# Mutating a minibinder against a Nostoc CopG domain protein

The target is the ribbon-helix-helix protein CopG domain-containing protein from Nostoc.

Target sequence: MKSKESISYNTDPATMSSAVIAATAMGVSIEEIVRRAIREFASSLQSETRNCKEGRSKATTVYIYDEPTKRILQDTVTRTHLTKSTVVHKCLKKYLECYKLQIKQELEMLKDRLDRAAEVLAA

Starting binder: SRRLLRAVRRFERLLEYYIRTIERRPADDPDDMALIVSKREDGRREFRRTMRKVDRYLRRRRRQ

In silico complex, binder last:
Amino acid sequence: MKSKESISYNTDPATMSSAVIAATAMGVSIEEIVRRAIREFASSLQSETRNCKEGRSKATTVYIYDEPTKRILQDTVTRTHLTKSTVVHKCLKKYLECYKLQIKQELEMLKDRLDRAAEVLAA
Amino acid sequence: SRRLLRAVRRFERLLEYYIRTIERRPADDPDDMALIVSKREDGRREFRRTMRKVDRYLRRRRRQ
């Protein structure tokens, strides 16, 4: 029996839509996108005195089972004084912006393959 | 088959929507139906299966 950690985080609908899109493009789960975002971008976050939640809608739950990601998240919370929700949200936004072109390119490659297949299948 | 062609055309539309969405601005989630298909386990399995069938067709045509 493994200890689960369920982490609720708030993000805006556009960011969540982009996370779904990234997961589809990269062939991974949304949870894996979130884990990658935390691992790569948590260290870049800085302390903030202002909580900016404007545009964030409903809480979304991610399950984190791996100890390294849980540690990075907790260390980042301690260092920055941000909430776990804010850390996840900010990391996810950084990830999606950083990889925006790669995500688009993967989607275009997938679509081109589907377009070619549709032509063959329709003939 | 006609079923595979319909699946392919459905996913063509989904990917076109995704490309436009990732390019444009972060807006409110305007089309839950497309995202629901992508988020559901059955929808993701169907997409991967469709991509595998597509990959086989294109690879075999290239060998000929």

All structures and binding outcomes described here are computed predictions, not measurements.

## Trial 1: L4I/R24V/Y57R

With L4I/R24V/Y57R, the design is expected to be a much weaker binder than the starting baseline. Binder L4 and Y57 originally both rest against target L121, while binder R24 has no steady partner. The mutant cannot be placed reliably on the target. Disturbed nonpolar packing around L121 is a plausible cause, but no single mutation can be blamed.

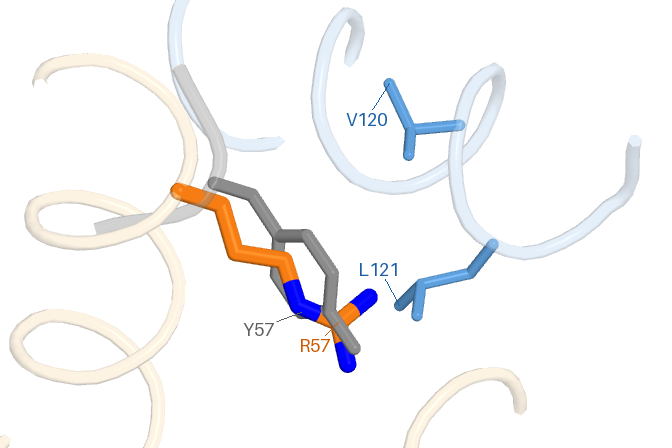
Y57R beside target V120 and L121, with the old side chain gray, the new one orange and target residues blue. Only one of the repeated predictions is pictured each time, with dashes for its possible hydrogen bonds; the text follows the consensus of the predictions, so the two can differ.

## Trial 2: E12Q

E12Q leaves expected binding about the same, and the baseline stays. Binder E12 touches target L114 and lies against the like-charged D115. Neutral glutamine keeps the L114 contact and hydrogen-bonds to D115, an apparently favorable exchange that brings no clear gain.

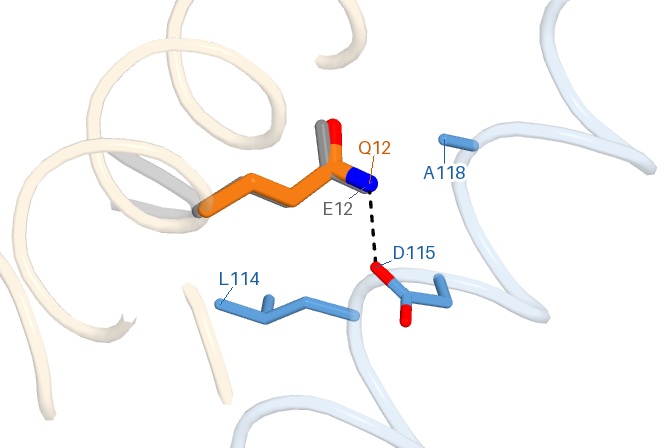
E12Q beside target L114, D115 and A118.

## Trial 3: E41R

The E41R variant is expected to be a much stronger binder and becomes the baseline. On the binder's second helix, E41 has no steady partner, whereas arginine lies against target I30 and forms a salt bridge with target E31. The charge reversal probably supplies a new anchor. The pose also moves, bringing binder R9 onto target A118 and binder F11 onto target L114, while binder D55 loses its salt bridge with target R113.

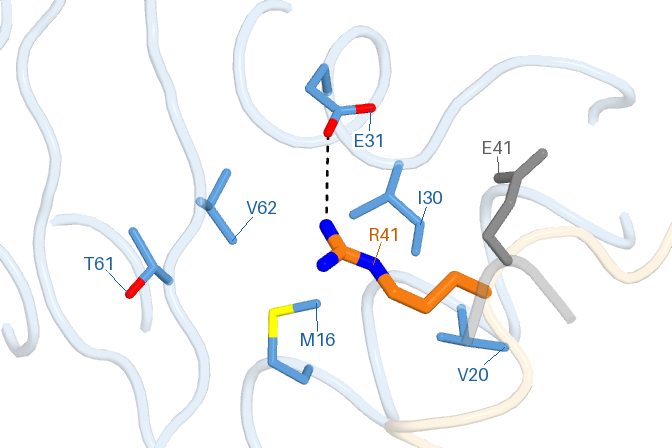
E41R near target I30 and E31, with the old binder overlaid on the new pose.

## Trial 4: L15V

L15V is expected to give a much weaker binder and is discarded. On the binder's first helix, valine keeps leucine's contacts with target L110, K111 and L114 and adds L107. However, binder R9 leaves target A118, and binder E12 loses its hydrogen bond to the target's D115 backbone. The cost may lie in how this helix sits in the present pose.

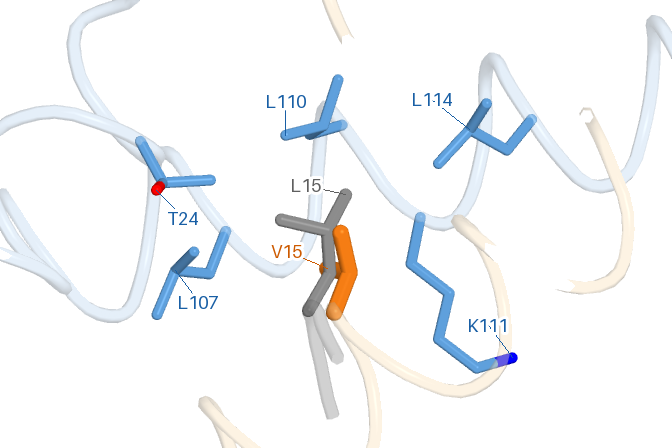
L15V among target L107, L110, K111 and L114.

## Trial 5: E12Q/I19S/V37A

A much weaker binder is expected from E12Q/I19S/V37A, so the baseline holds. Binder Q12 again hydrogen-bonds to target D115. Where binder I19 covers target K104, L107 and E108, serine only grazes L107 and K111, and binder position 37 trades target S17 and V20 for M16. Lost nonpolar bulk may matter, though the pose changes and the effects cannot be separated here.

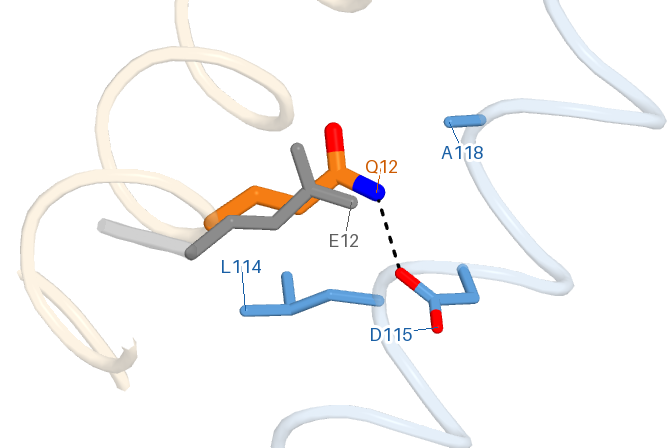
E12Q with target L114, D115 and A118.

## Trial 6: L4I/F47L/Y57A

The L4I/F47L/Y57A design is expected to be a weaker binder and is not kept. Binder positions 4 and 57 go from packing against target L121 to just brushing it. Binder F47 sits on target L110, R113 and L114, while leucine makes only glancing contacts. Looser packing at any of these sites could contribute.

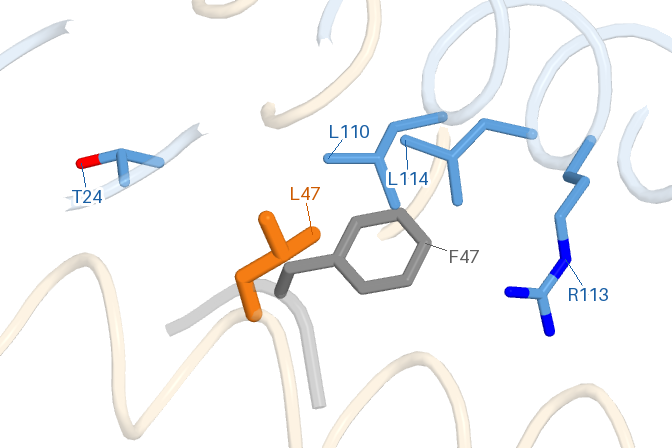
F47L beside target T24, L110, R113 and L114.

## Trial 7: E23M/A34I/F47W

Together, E23M/A34I/F47W are expected to make a much weaker binder, and they are dropped. Binder M23 still touches target K104 but cannot keep glutamate's salt bridge to it. Binder I34 meets target P13 more loosely than alanine does, and binder W47 retains target L110 and L114 but exchanges R113 for T24. The lost charge pair or the added bulk may unsettle the pose.

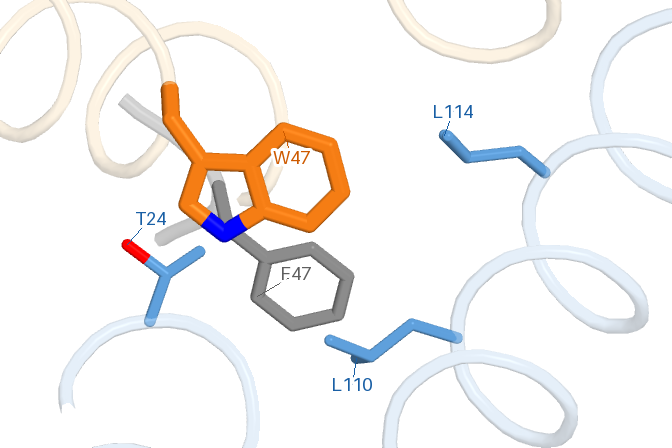
F47W near target T24, L110 and L114, with the old binder superposed on the new pose.

## Trial 8: V37A

V37A alone is expected to yield a much weaker binder, leaving the baseline in place. Binder V37 contacts target S17 and V20, whereas alanine reaches only M16. Valine's two extra methyl groups may help seat the whole binder, since distant binder R9 also loses target A118. This mutation could suffice to explain trial 5.

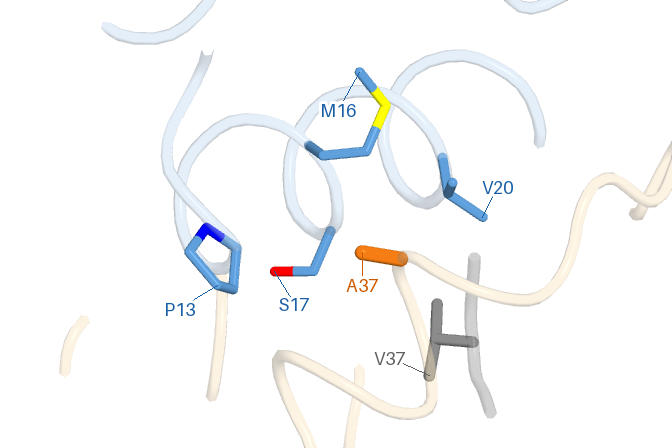
V37A near target M16, S17 and V20, with the old binder overlaid on the new pose.

## Trial 9: E12Q

On the baseline carrying E41R, E12Q is expected to produce a much weaker binder and is rejected. Glutamine contacts target L114 and D115 just as in trial 2, so local chemistry does not explain the difference. Here the binder repositions and loses the R9 and F11 contacts gained with E41R, suggesting that the mutation's effect depends on the pose.

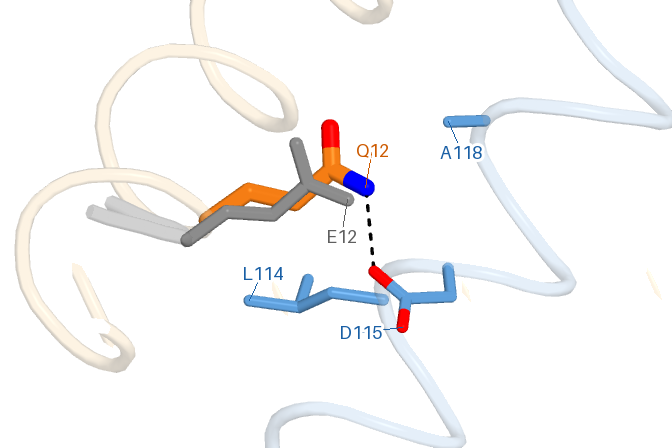
E12Q next to target L114, D115 and A118.

## Trial 10: S38A

The S38A variant is expected to bind about as well as the baseline and is not adopted. Serine and alanine at this second-helix position both touch target M16, so the hydroxyl appears dispensable.

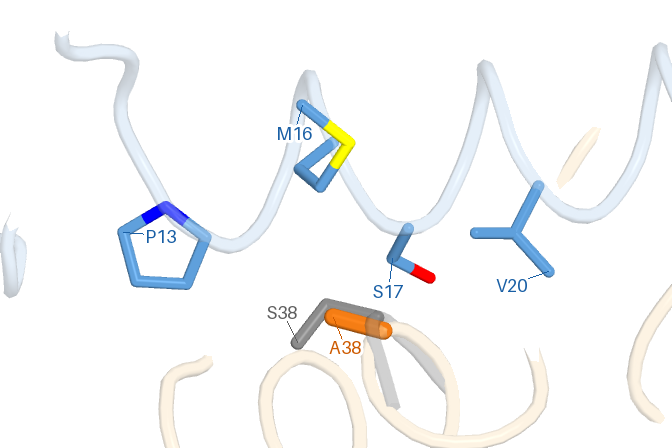
S38A beside target P13, M16, S17 and V20.

## Trial 11: I22L

I22L is expected to make the design a weaker binder, so isoleucine stays. Both side chains contact target I21 and I103, and the mutant adds K104 and a backbone hydrogen bond to K100. Elsewhere, binder V37 loses target V20 and binder S38 loses target M16. The altered branching may disturb the seating of the second helix.

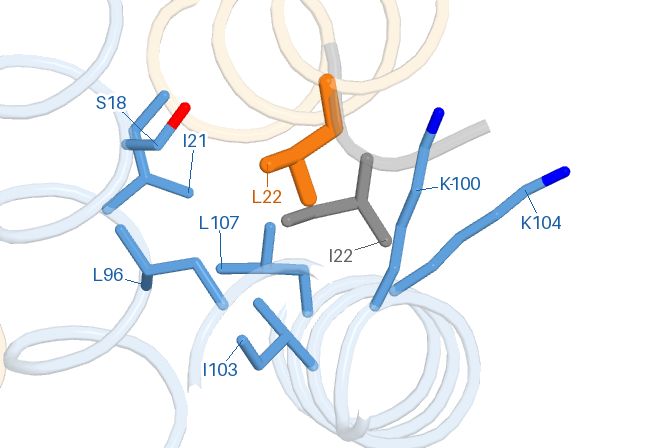
I22L among target I21, K100, I103 and K104.

## Trial 12: D32E

A weaker binder is expected with D32E, which is set aside. Neither acid steadily contacts the target, so there is no direct explanation. The effect may be indirect, as binder R41 loses its packing against target I30 and binder R44 its hydrogen bond to the target's T24 backbone.

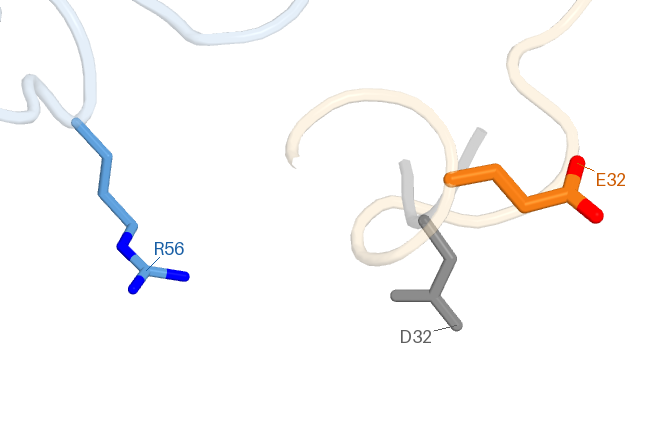
D32E shown with target R56.

## Trial 13: F11E/L15V/R40W

The F11E/L15V/R40W design is expected to be a stronger binder and becomes the baseline. Binder R40 only skims target V20, but tryptophan lies against target I103 and E106 and hydrogen-bonds to E106, roles that suit its broad ring and NH group. Binder E11 keeps the contact with target L114, while binder V15 touches target L107 and K111, giving up L110 and L114.

The pose changes, and binder loop residues R25 and A27 gain backbone hydrogen bonds to target K100 and S18, respectively. No one mutation can take the credit, but L15V, costly alone, is tolerated in this combination.

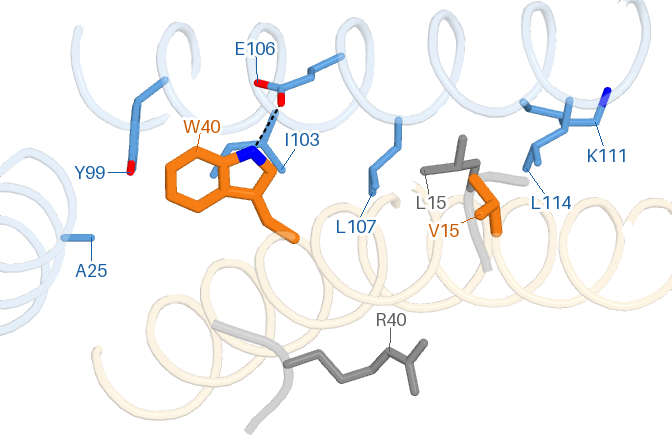
L15V and R40W near target I103, E106, L107 and K111, with the old binder superposed on the new pose.

## Trial 14: A27L

With A27L, the design is expected to be a much weaker binder, and alanine is retained. Both residues fit against target L96, E97 and K100, but the mutant loses the backbone hydrogen bond to E97. Binder M33 also loses target L96, suggesting that leucine crowds this closely fitted loop.

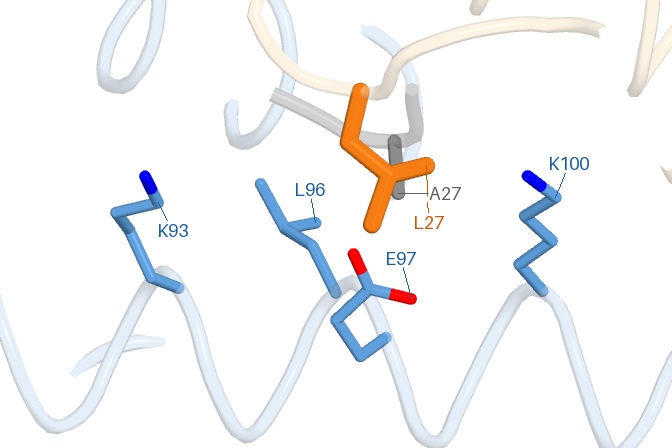
A27L beside target K93, L96, E97 and K100.

## Trial 15: E12Q/M33A/F47L

E12Q/M33A/F47L is expected to give a much weaker binder and is discarded. Binder M33 nestles among target S18, I21, A22, L96 and Y99, whereas alanine, in a shifted pose, touches only P13. Binder L47 makes only faint contacts, and binder Q12 hydrogen-bonds to target D115. Emptying the methionine's largely nonpolar site probably hurts, though its share is not isolated.

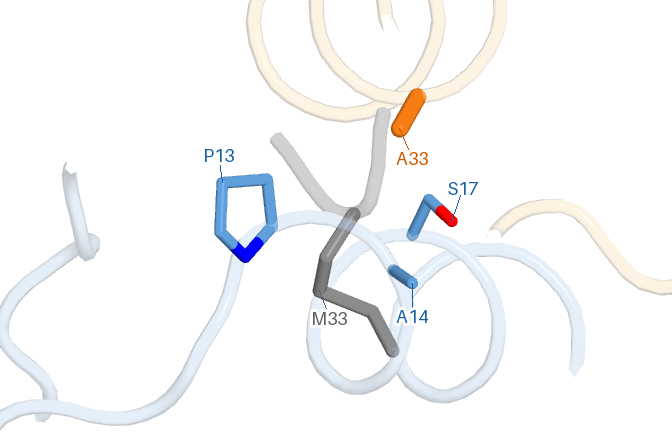
M33A near target P13, A14 and S17, with the old binder overlaid on the new pose.

## Trial 16: F47L

By itself, F47L is expected to make a much weaker binder, so the baseline stands. Of phenylalanine's partners, target L110, R113 and L114, leucine keeps only L114. The binder moves, and its E23, R25 and A27 lose backbone hydrogen bonds. The ring seems to support the pose that engages the loop.

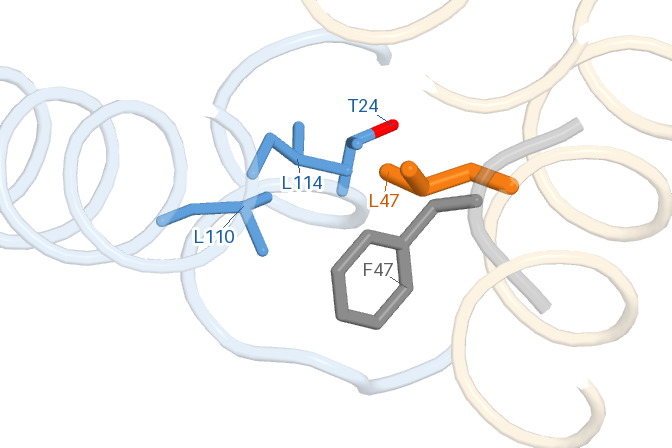
F47L near target T24, L110 and L114, with the old binder superposed on the new pose.

## Trial 17: P30V

The P30V variant is expected to be a weaker binder and is not kept. Early in the binder's second helix, proline contacts target A14 and S17. Valine trades A14 for I21, and binder M33 loses target A22. Proline's rigidity may help position this turn.

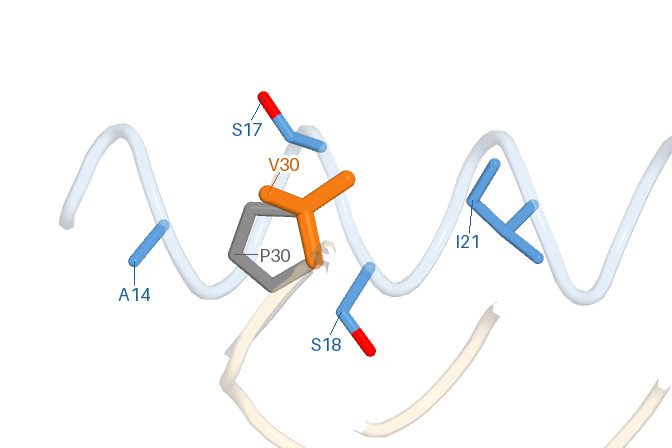
P30V beside target A14, S17, S18 and I21.

## Trial 18: F47M

A much weaker binder is expected from F47M, and phenylalanine stays. Methionine reaches target L110 and L114 but not R113, and the binder again shifts, losing the backbone hydrogen bonds also lost with F47L. A flexible nonpolar chain apparently cannot replace the flat ring.

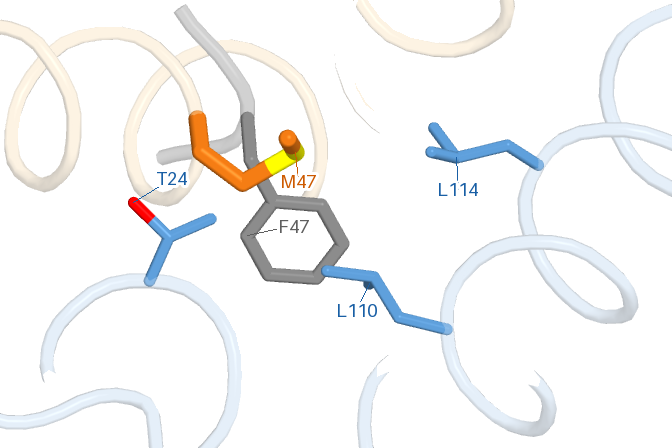
F47M near target T24, L110 and L114, with the old binder overlaid on the new pose.

## What the target wants from a binder

The best design carries F11E/L15V/R40W/E41R and is expected to be a much stronger binder than the start, with a confidently predicted interface.

Final binder: SRRLLRAVRREERLVEYYIRTIERRPADDPDDMALIVSKWRDGRREFRRTMRKVDRYLRRRRRQ

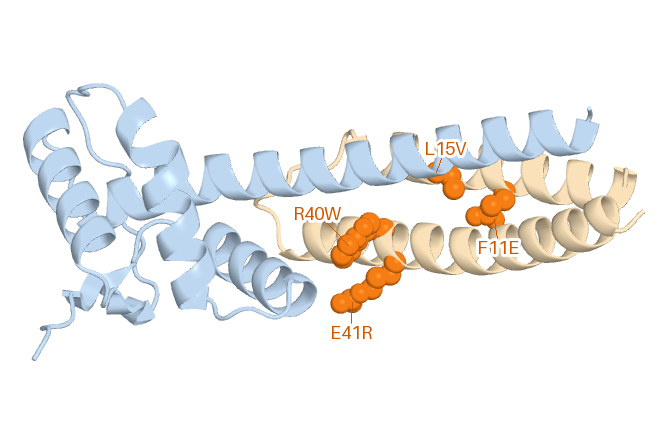
The final complex, with the target pale blue, the binder pale orange and side chains that differ from the start as orange spheres.

The predictions favor nonpolar packing along the target's C-terminal helix. Binder L4, L5, V8 and Y57 gather around target L121, and binder V15 and I19 cover target L107. Binder F47, against target L110, R113 and L114, shows the clearest preference: leucine and methionine each lower predicted binding sharply, as does a combination containing tryptophan.

Around the binder's loop, the models favor a small A27, a rigid P30 and probably a long nonpolar M33. In the preceding pose, they also prefer the β-branched I22 and V37 and the short acid D32. Polar pairs complete the interface: binder R9, E23, D28 and R44 form salt bridges with target D115, K104, K93 and E106, respectively, and binder W40 hydrogen-bonds to target E106. Arginine at binder position 41 brings the largest predicted gain, although its salt bridge with target E31 is absent from the final pose.

The predictions argue against trimming the nonpolar anchors, enlarging binder position 27, or neutralizing binder E12 merely because it lies near target D115. They also favor judging each mutation afresh whenever the pose moves, as E12Q and L15V illustrate.